# Shaping a Helical Minibinder Against a Bacterial Nudix Hydrolase

A phenylalanine in a loop of the target, a bacterial Nudix hydrolase domain-containing protein, was the landmark of this site: both helices of the 66-residue starting minibinder closed around it.

Target sequence: MMDPKFISNPIDAAVLVLCHKKNGENYLLLTKRSENVAHHKGQICFPGGVKDKNDPTLWDTALRETWEEIGLPKEHVSFRRELSVITTPTGFRVTPFVGSITNLHDLNPSPIEIAEVFWVPMNHLLDAKNFSLEKKIYFGITYDDPTYIYKDYKIWGATGRIMRDFLSVETGIGVDFAKG

Starting binder: DKEEYYRELFSQRASSMKSEFLEMYEYMKKNGASEEELKEAVEEFEEIMEAFFDYFERVMKKVKKQ

In silico complex, binder last:
């Protein structure tokens, strides 16, 4: 009787998959959570958070949380697309948005929330050596847990699932190159 | 005001999490789950709830700072 699609009173949240293109290559912005008292300390996440009562849209949630967490003004971010909604085991209903910036901007990470901000090359994430499909068991049921490794960072859980969806959408557009 | 909004939001979700777990736990028990499997389910649920409330606390700290 487990139906992960039926979640009572889900909490709406949004994240920003921020792209920056440099010398013809794409980079994605990620954050490392501060080591404050929390489960999964040092967890790697996209910027984002829970919808505020005053956010007009979930895109506004993503922009507001990004500003609060890393100091990137929303005026520098161009909307590209919305990705598929995912649900976490705790009942968060997360909508990921893809955005882009043309010029790098000095960032001001919030030390309470964010220990590090870093850019990951998209080509690194597309290299199969850096990807594994881990298995998670929740209440006796096995789920896929897409996992990426970059340097000492492990990208998994909701972030890994969003990453796989993003990369699938991006490479699906460029599938003609993969025919070789 | 924002504090009350988030407290209500997280409280409603926490209540739903407990109800959802109880239903799943009874289902496992009715369908022959071992004592060990039931114990593991409780431990998993406790970890999920702890992570949930840890996240809630971080949200509340940010709200109070603003």
């Amino acid at each position: 009787m487990m139906d992960p699609k039926f979640i009572s009173n889900p909490i709406d949240a949004a994240v920003l998959v921020l792209c920056h293109k440099k010398n013809g290559e794409n980079y994605l912005l990620l954050t490392k959570r501060s080591e404050n008292v929390a489960h999964h300390k040092g967890q790697i996440c996209f910027p984002g958070g829970v919808k505020d009562k005053n956010d007009p849209t979930l895109w506004d949630t993503a922009l507001r949380e990004t500003w609060e967490e890393i100091g990137l003004p929303k005026e520098h971010v161009s909307f590209r697309r919305e990705l598929s909604v995912i649900t976490t085991p705790t009942g968060f209903r997360v909508t990921p948005f893809v955005g882009s910036i043309t010029n790098l901007h000095d960032l001001n990470p919030s030390p309470i929330e964010i220990a590090e901000v870093f850019w990951v090359p998209m080509n690194h994430l597309l290299d199969a050596k850096n990807f594994s499909l881990e298995k998670k068991i929740y209440f006796g049921i096995t789920y896929d847990d897409p996992t990426y490794i970059y340097k000492d960072y492990k990208i998994w859980g909701a972030t890994g699932r969003i990453m796989r969806d993003f990369l699938s959408v991006e490479t699906g557009i460029g599938v003609d190159f993969a025919k070789g | 005001d924002k504090e009350e909004y988030y407290r209500e939001l997280f409280s409603q979700r926490a209540s739903s999490m407990k109800s959802e777990f109880l239903e799943m736990y009874e289902y496992m028990k009715k369908n022959g789950a071992s004592e060990e499997e039931l114990k593991e389910a409780v431990e998993e649920f406790e970890e999920i709830m702890e992570a949930f409330f840890d996240y809630f606390e971080r949200v509340m700290k940010k709200v109070k700072k603003q």

Besides that residue, Phe139, the target offered a hydrophobic patch (Ile11, Val50 and Phe92), loop backbone at Ser8 and Thr90, and an acidic cluster (Glu65, Glu68 and Glu113). All structures and outcomes here were computed predictions, untested by experiment. Each candidate was built from and compared with the best design so far, called the template.

## Candidate 1: F52W and K62R

Binder Phe52 rested against target Ile11, Thr90 and Phe92, while binder Lys62 formed salt bridges with the acidic cluster. With both changed, the design ranked far worse. Trp52 lost target Ile11, although Arg62 added a salt bridge to target Glu69. The bulkier indole may have fitted poorly, but neither change was tested alone.

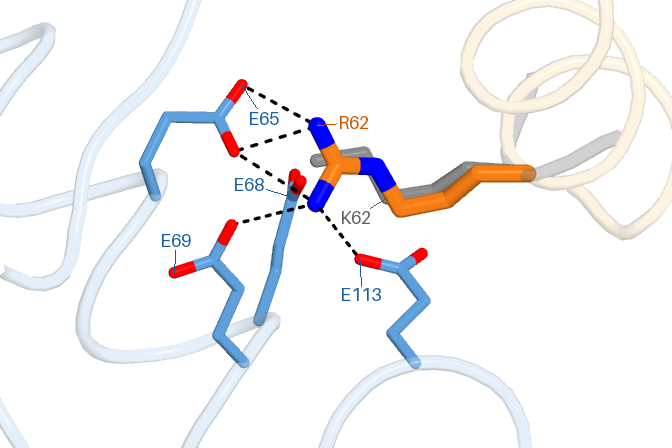
K62R beside target Glu65, Glu68, Glu69 and Glu113, with the old side chain gray, the new one orange and target residues blue. Dashes in these pictures mark polar contacts in a single prediction; the discussion ignores those that don't recur across predictions.

## Candidate 2: K2R, R13L and E20T

Binder Lys2 paired with target Asp52. Binder Arg13 hydrogen-bonded to the target backbone at Ser8 and Thr90, and binder Glu20 at Ser8. Predicted binding was greatly reduced, and the binder could not be placed reliably. Leucine cannot replace arginine's side-chain hydrogen bonds, so an anchor may have been lost.

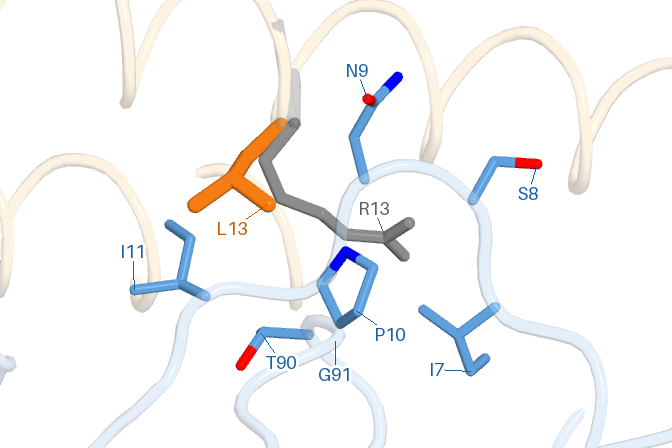
R13L laid onto the template's pose, near target Ser8, Ile11 and Thr90.

## Candidate 3: Y6Q and F52M

Binder Tyr6 touched target Val50, and Phe52 covered target Ile11, Thr90 and Phe92. The calculation strongly disfavored their replacement and gave no dependable binding arrangement. Removing both rings, one for a polar amide, plausibly left the hydrophobic patch poorly covered.

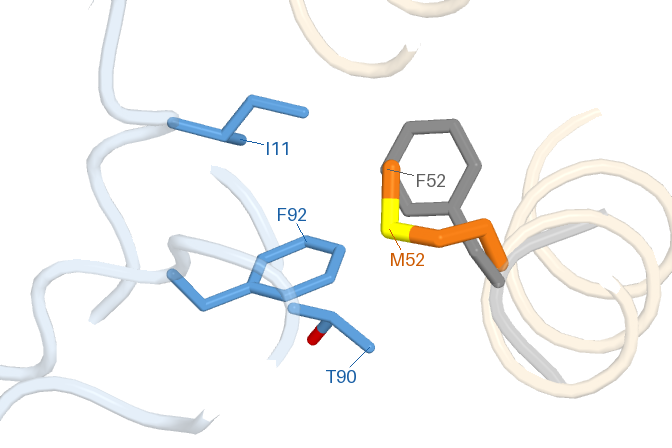
F52M superimposed on the template's pose, with target Ile11, Thr90 and Phe92.

## Candidate 4: M17K, E44D and E50M

In the binder, Met17 lay against target Thr90, Glu44 touched target Phe139 and bonded to its backbone, and Glu50 grazed target His39. This candidate ranked worse. Yet Lys17 bonded to the target backbone at Pro89, Asp44 kept Phe139 and added target Tyr138, and Met50 settled against His39. These contacts did not explain the decline, though partly burying lysine's charge may have been costly.

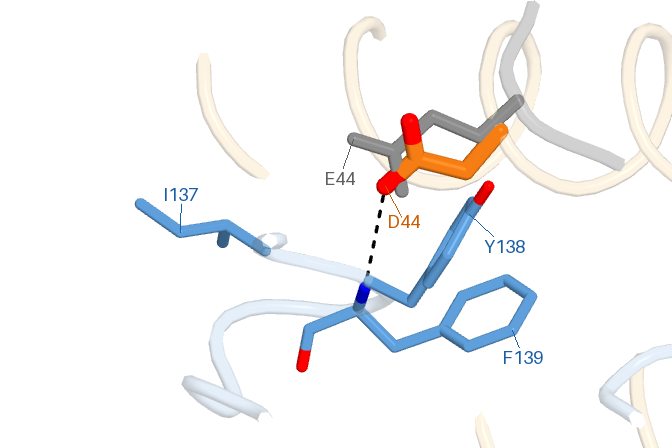
E44D beside target Ile137, Tyr138 and Phe139.

## Candidate 5: R13D and E44Q

Binder Arg13 linked the target's Ser8 and Thr90 loops, while Glu44 held its Phe139 loop. Changing both was predicted to be highly deleterious, and no trustworthy pose emerged. Aspartate is short and cannot donate hydrogen bonds to backbone carbonyls, making R13D the likelier cause.

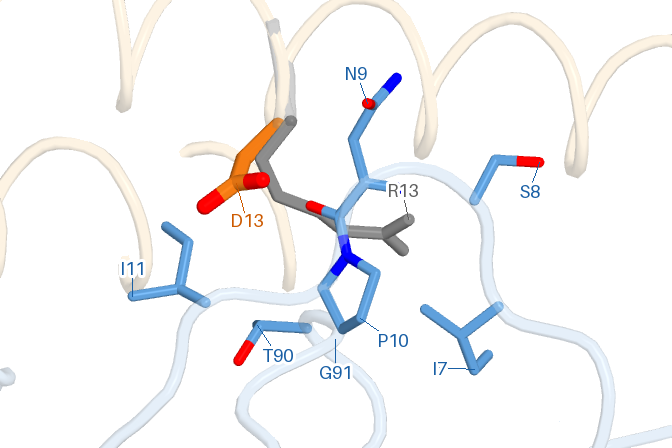
R13D laid onto the template's pose, near target Ser8, Thr90 and Gly91.

## Candidate 6: Y5W, F10M and E44A

The binder's Tyr5 touched target Lys53, its Phe10 met target Ile11 and Phe92, and its Glu44 engaged target Phe139. Predicted binding was sharply reduced. Trp5 retained Lys53, but Met10 made no lasting contact and Ala44 only brushed Phe139. Lost hydrophobic packing and the missing backbone hydrogen bond may both have contributed.

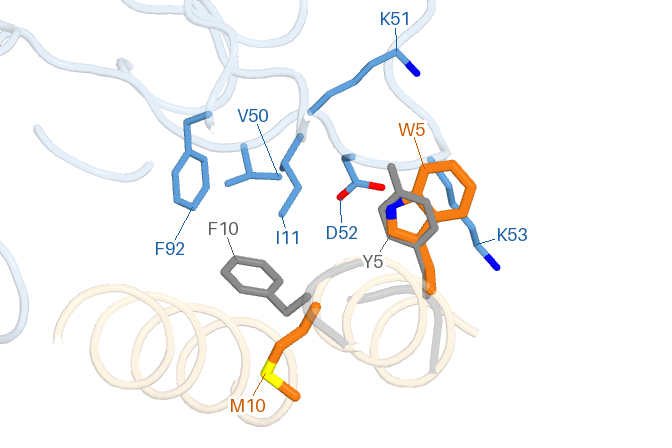
Y5W and F10M with target Ile11, Val50, Lys53 and Phe92.

## Candidate 7: E44Q and A51Q

Binder Glu44 bonded to the backbone of target Phe139, whereas binder Ala51 had no consistent partner. The candidate ranked better and became the template, carrying both changes forward.

Gln44 bonded to the target backbone at Ile137 as well as Phe139, and Gln51 reached target His39 and His40. An amide can both donate and accept hydrogen bonds, which may suit exposed backbone better than a carboxylate does. Either change could have supplied the gain.

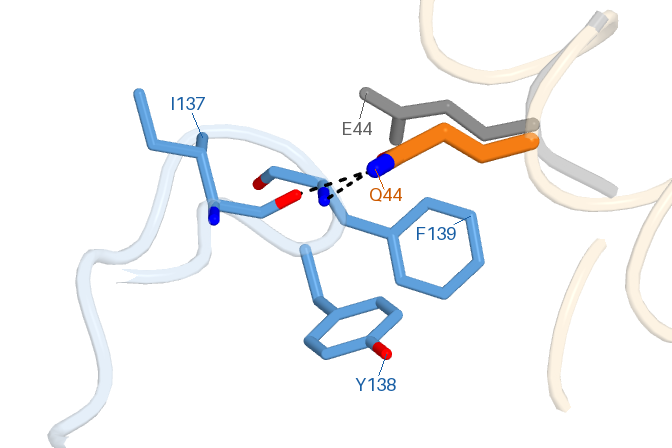
E44Q beside target Ile137, Tyr138 and Phe139.

## Candidate 8: R13H, Q44S and K65M

Binder Arg13 held the target backbone at Ser8 and Thr90, Gln44 held it at Ile137 and Phe139, and Lys65 touched target Ile112. The calculation disfavored these changes. His13 bonded to target Asn9 in place of Ser8, Ser44 lost the Ile137 bond, and Met65 stayed on Ile112. The shorter side chains at 13 and 44 probably spanned the loops less well.

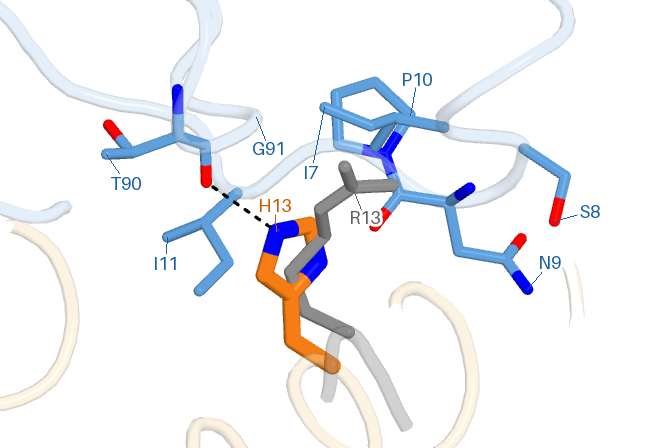
R13H among target Ser8, Asn9, Ile11 and Thr90.

## Candidate 9: K2R, Q12K and D54A

Binder Lys2, Gln12 and Asp54 contacted target Asp52, Asn9 and Val37, respectively. Predicted binding was essentially unchanged, so the template stayed. Arg2 kept the salt bridge but approached the like charge of target Arg64, Lys12 still met Asn9, and Ala54 merely skimmed target Asn36. These positions seemed tolerant.

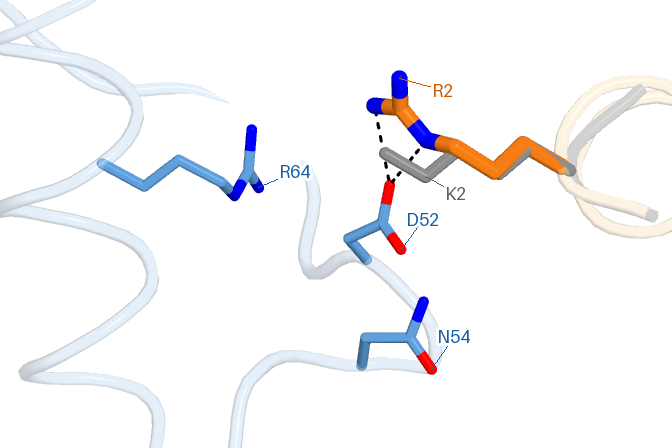
K2R near target Asp52, Asn54 and Arg64.

## Candidate 10: S16I and E50S

Binder Ser16 touched target Ser8 and hydrogen-bonded to target Asn9, while Glu50 scarcely reached target His39. The pair of changes was predicted to be deleterious. Ile16 packed against Ser8 and Asn9 without the hydrogen bond, and binder Arg13 lost its bond to target Thr90. Since Ser50 remained marginal, crowding by the branched isoleucine seemed the likelier explanation.

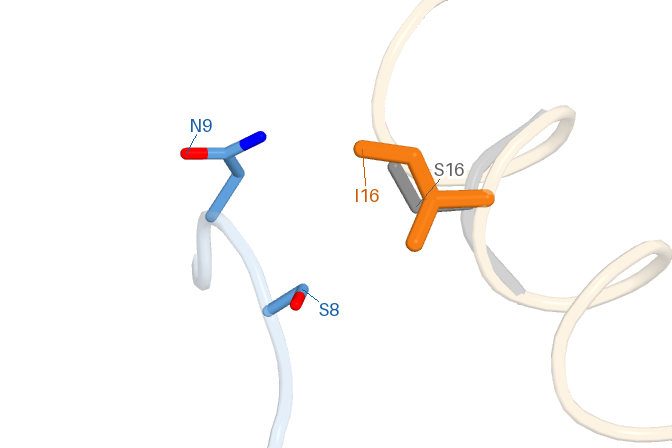
S16I beside target Ser8 and Asn9.

## Candidate 11: Y5L and Y55L

Binder Tyr5 bonded to the target backbone at Lys51 and lay along target Asp52 and Lys53, while Tyr55 covered target Val50 and Phe92. The leucine version ranked far worse. Leu5 kept only Lys53, Leu55 kept only Phe92, and binder Leu9 lost target Ile11. Leucine apparently lacked the reach or hydroxyl needed at one or both positions.

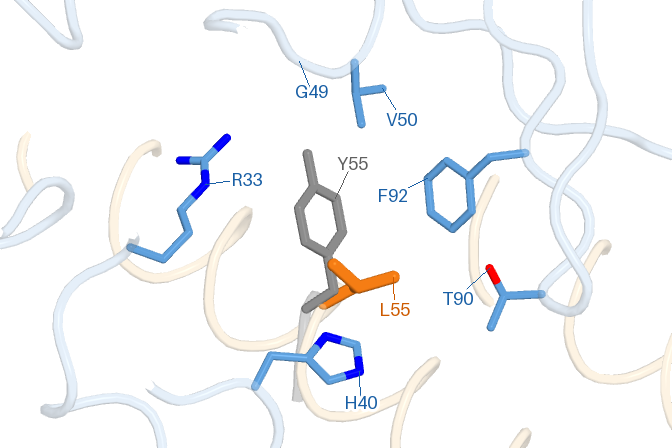
Y55L with target Val50, Thr90 and Phe92.

## Candidate 12: K2N, E47L and R58L

In the binder, Lys2 paired with target Asp52, Glu47 had no stable partner, and Arg58 sat near the like-charged target Arg33. The changes were predicted to be neutral and were not kept. Asn2 traded the salt bridge for a backbone bond to target Lys53, Leu47 remained unengaged, and Leu58 brushed target Val37 and Glu113. Relief of repulsion may have offset the lost ion pair, or neither mattered much.

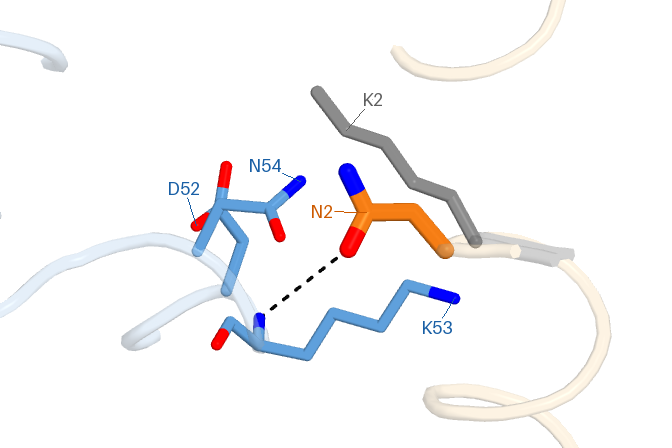
K2N near target Asp52, Lys53 and Asn54.

## Candidate 13: Y6L, F52L and D54E

Binder Tyr6 touched target Val50, Phe52 met target Ile11, Thr90 and Phe92, and Asp54 touched target Val37. The candidate ranked about the same, leaving the template in place. Leu6 only grazed Val50, Leu52 retained Thr90 and Phe92, and Glu54 moved to target His39. Compared with candidate 3, this suggested that leucines preserved enough nonpolar surface without the rings.

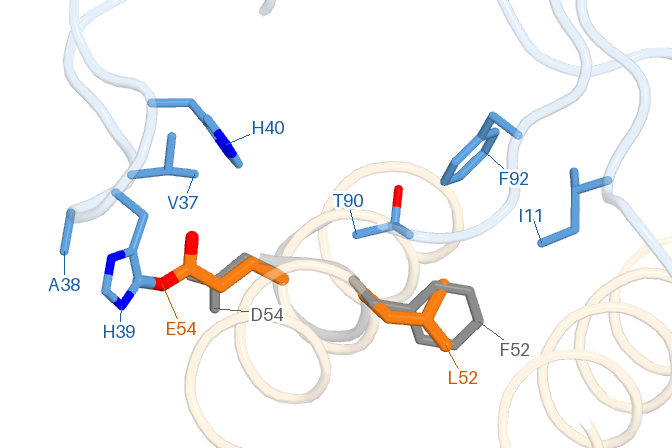
D54E and F52L with target Ile11, Val37, His39, Thr90 and Phe92.

## Candidate 14: Q12K, R13A and A41I

Binder Gln12 touched target Asn9, Arg13 bridged target Ser8 and Thr90, and Ala41 abutted target Phe139. The calculation heavily disfavored this set, leaving the binder's placement uncertain. Because Q12K had been tolerated in candidate 9, loss of the arginine was the main suspect, although Ile41 might also have crowded Phe139.

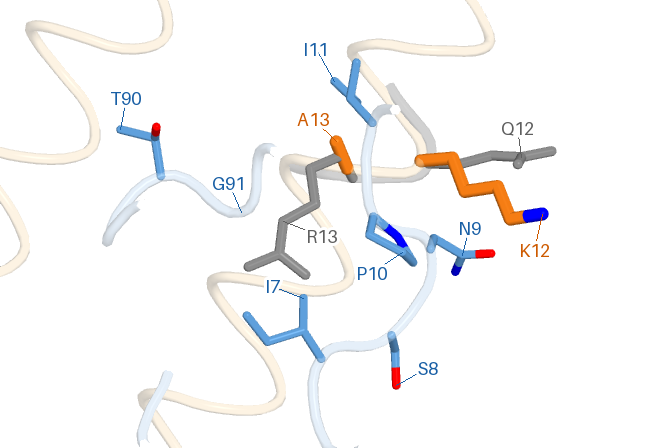
R13A and Q12K overlaid on the template's pose, near target Ser8, Asn9 and Thr90.

## Candidate 15: M24Y, I48L and F52L

Binder Met24 touched target Phe139, Ile48 met target Pro89, Thr90 and Phe139, and Phe52 lay on target Ile11, Thr90 and Phe92. Predicted binding was improved, and all three changes were kept.

Tyr24 stayed against Phe139 and added hydrogen bonds to the target backbone at Phe139 and Gly140. Leu48 gained target Tyr138, while Leu52 retained only Phe92. Tyrosine's combination of ring and hydroxyl was a plausible source of the gain, but it was never tested alone.

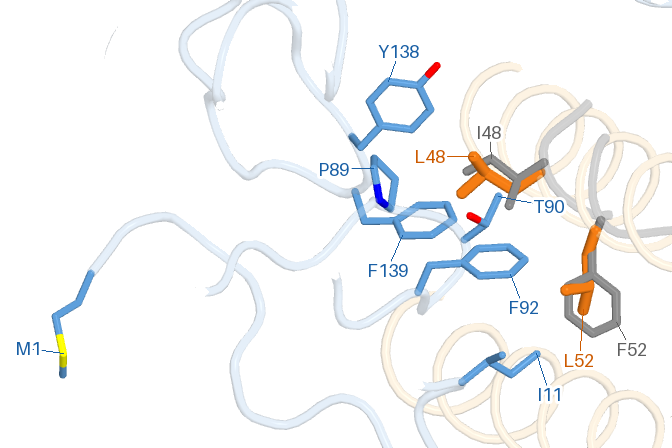
I48L and F52L with target Pro89, Thr90, Phe92, Tyr138 and Phe139.

## The final design and the target's preferences

Candidate 15 was the best overall. Carrying M24Y, E44Q, I48L, A51Q and F52L, it ranked far better than the start, with a confidently predicted interface.

Final binder: DKEEYYRELFSQRASSMKSEFLEYYEYMKKNGASEEELKEAVEQFEELMEQLFDYFERVMKKVKKQ

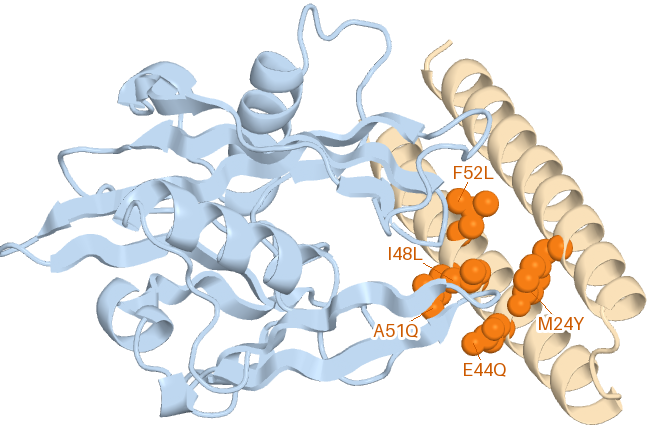
The final complex, with the target pale blue, the binder pale orange and side chains differing from the start as orange spheres.

The predictions favored side chains that hydrogen-bond to the target's loop backbone. Binder Arg13 did so at target Ser8 and Thr90, supported by the binder's small, polar Ser16 and by Glu20. Binder Tyr24 and Gln44 did so around target Phe139, which the binder's Phe21, Phe45 and Leu48 enclosed. Both improvements added backbone bonds at that loop, though always alongside other changes.

Over the hydrophobic patch and its rim, the calculation favored aromatic binder residues at 5, 10 and 55, while leucine sufficed at 6 and 52. Binder Lys62 complemented the acidic cluster, and positions 2, 12, 47, 54 and 58 appeared permissive.

Every candidate replacing binder Arg13 was disfavored. With less certainty, because the changes came in groups, the predictions also argued against a branched hydrophobe at 16, lysine at 17, a shortened side chain at 44 and tryptophan at 52.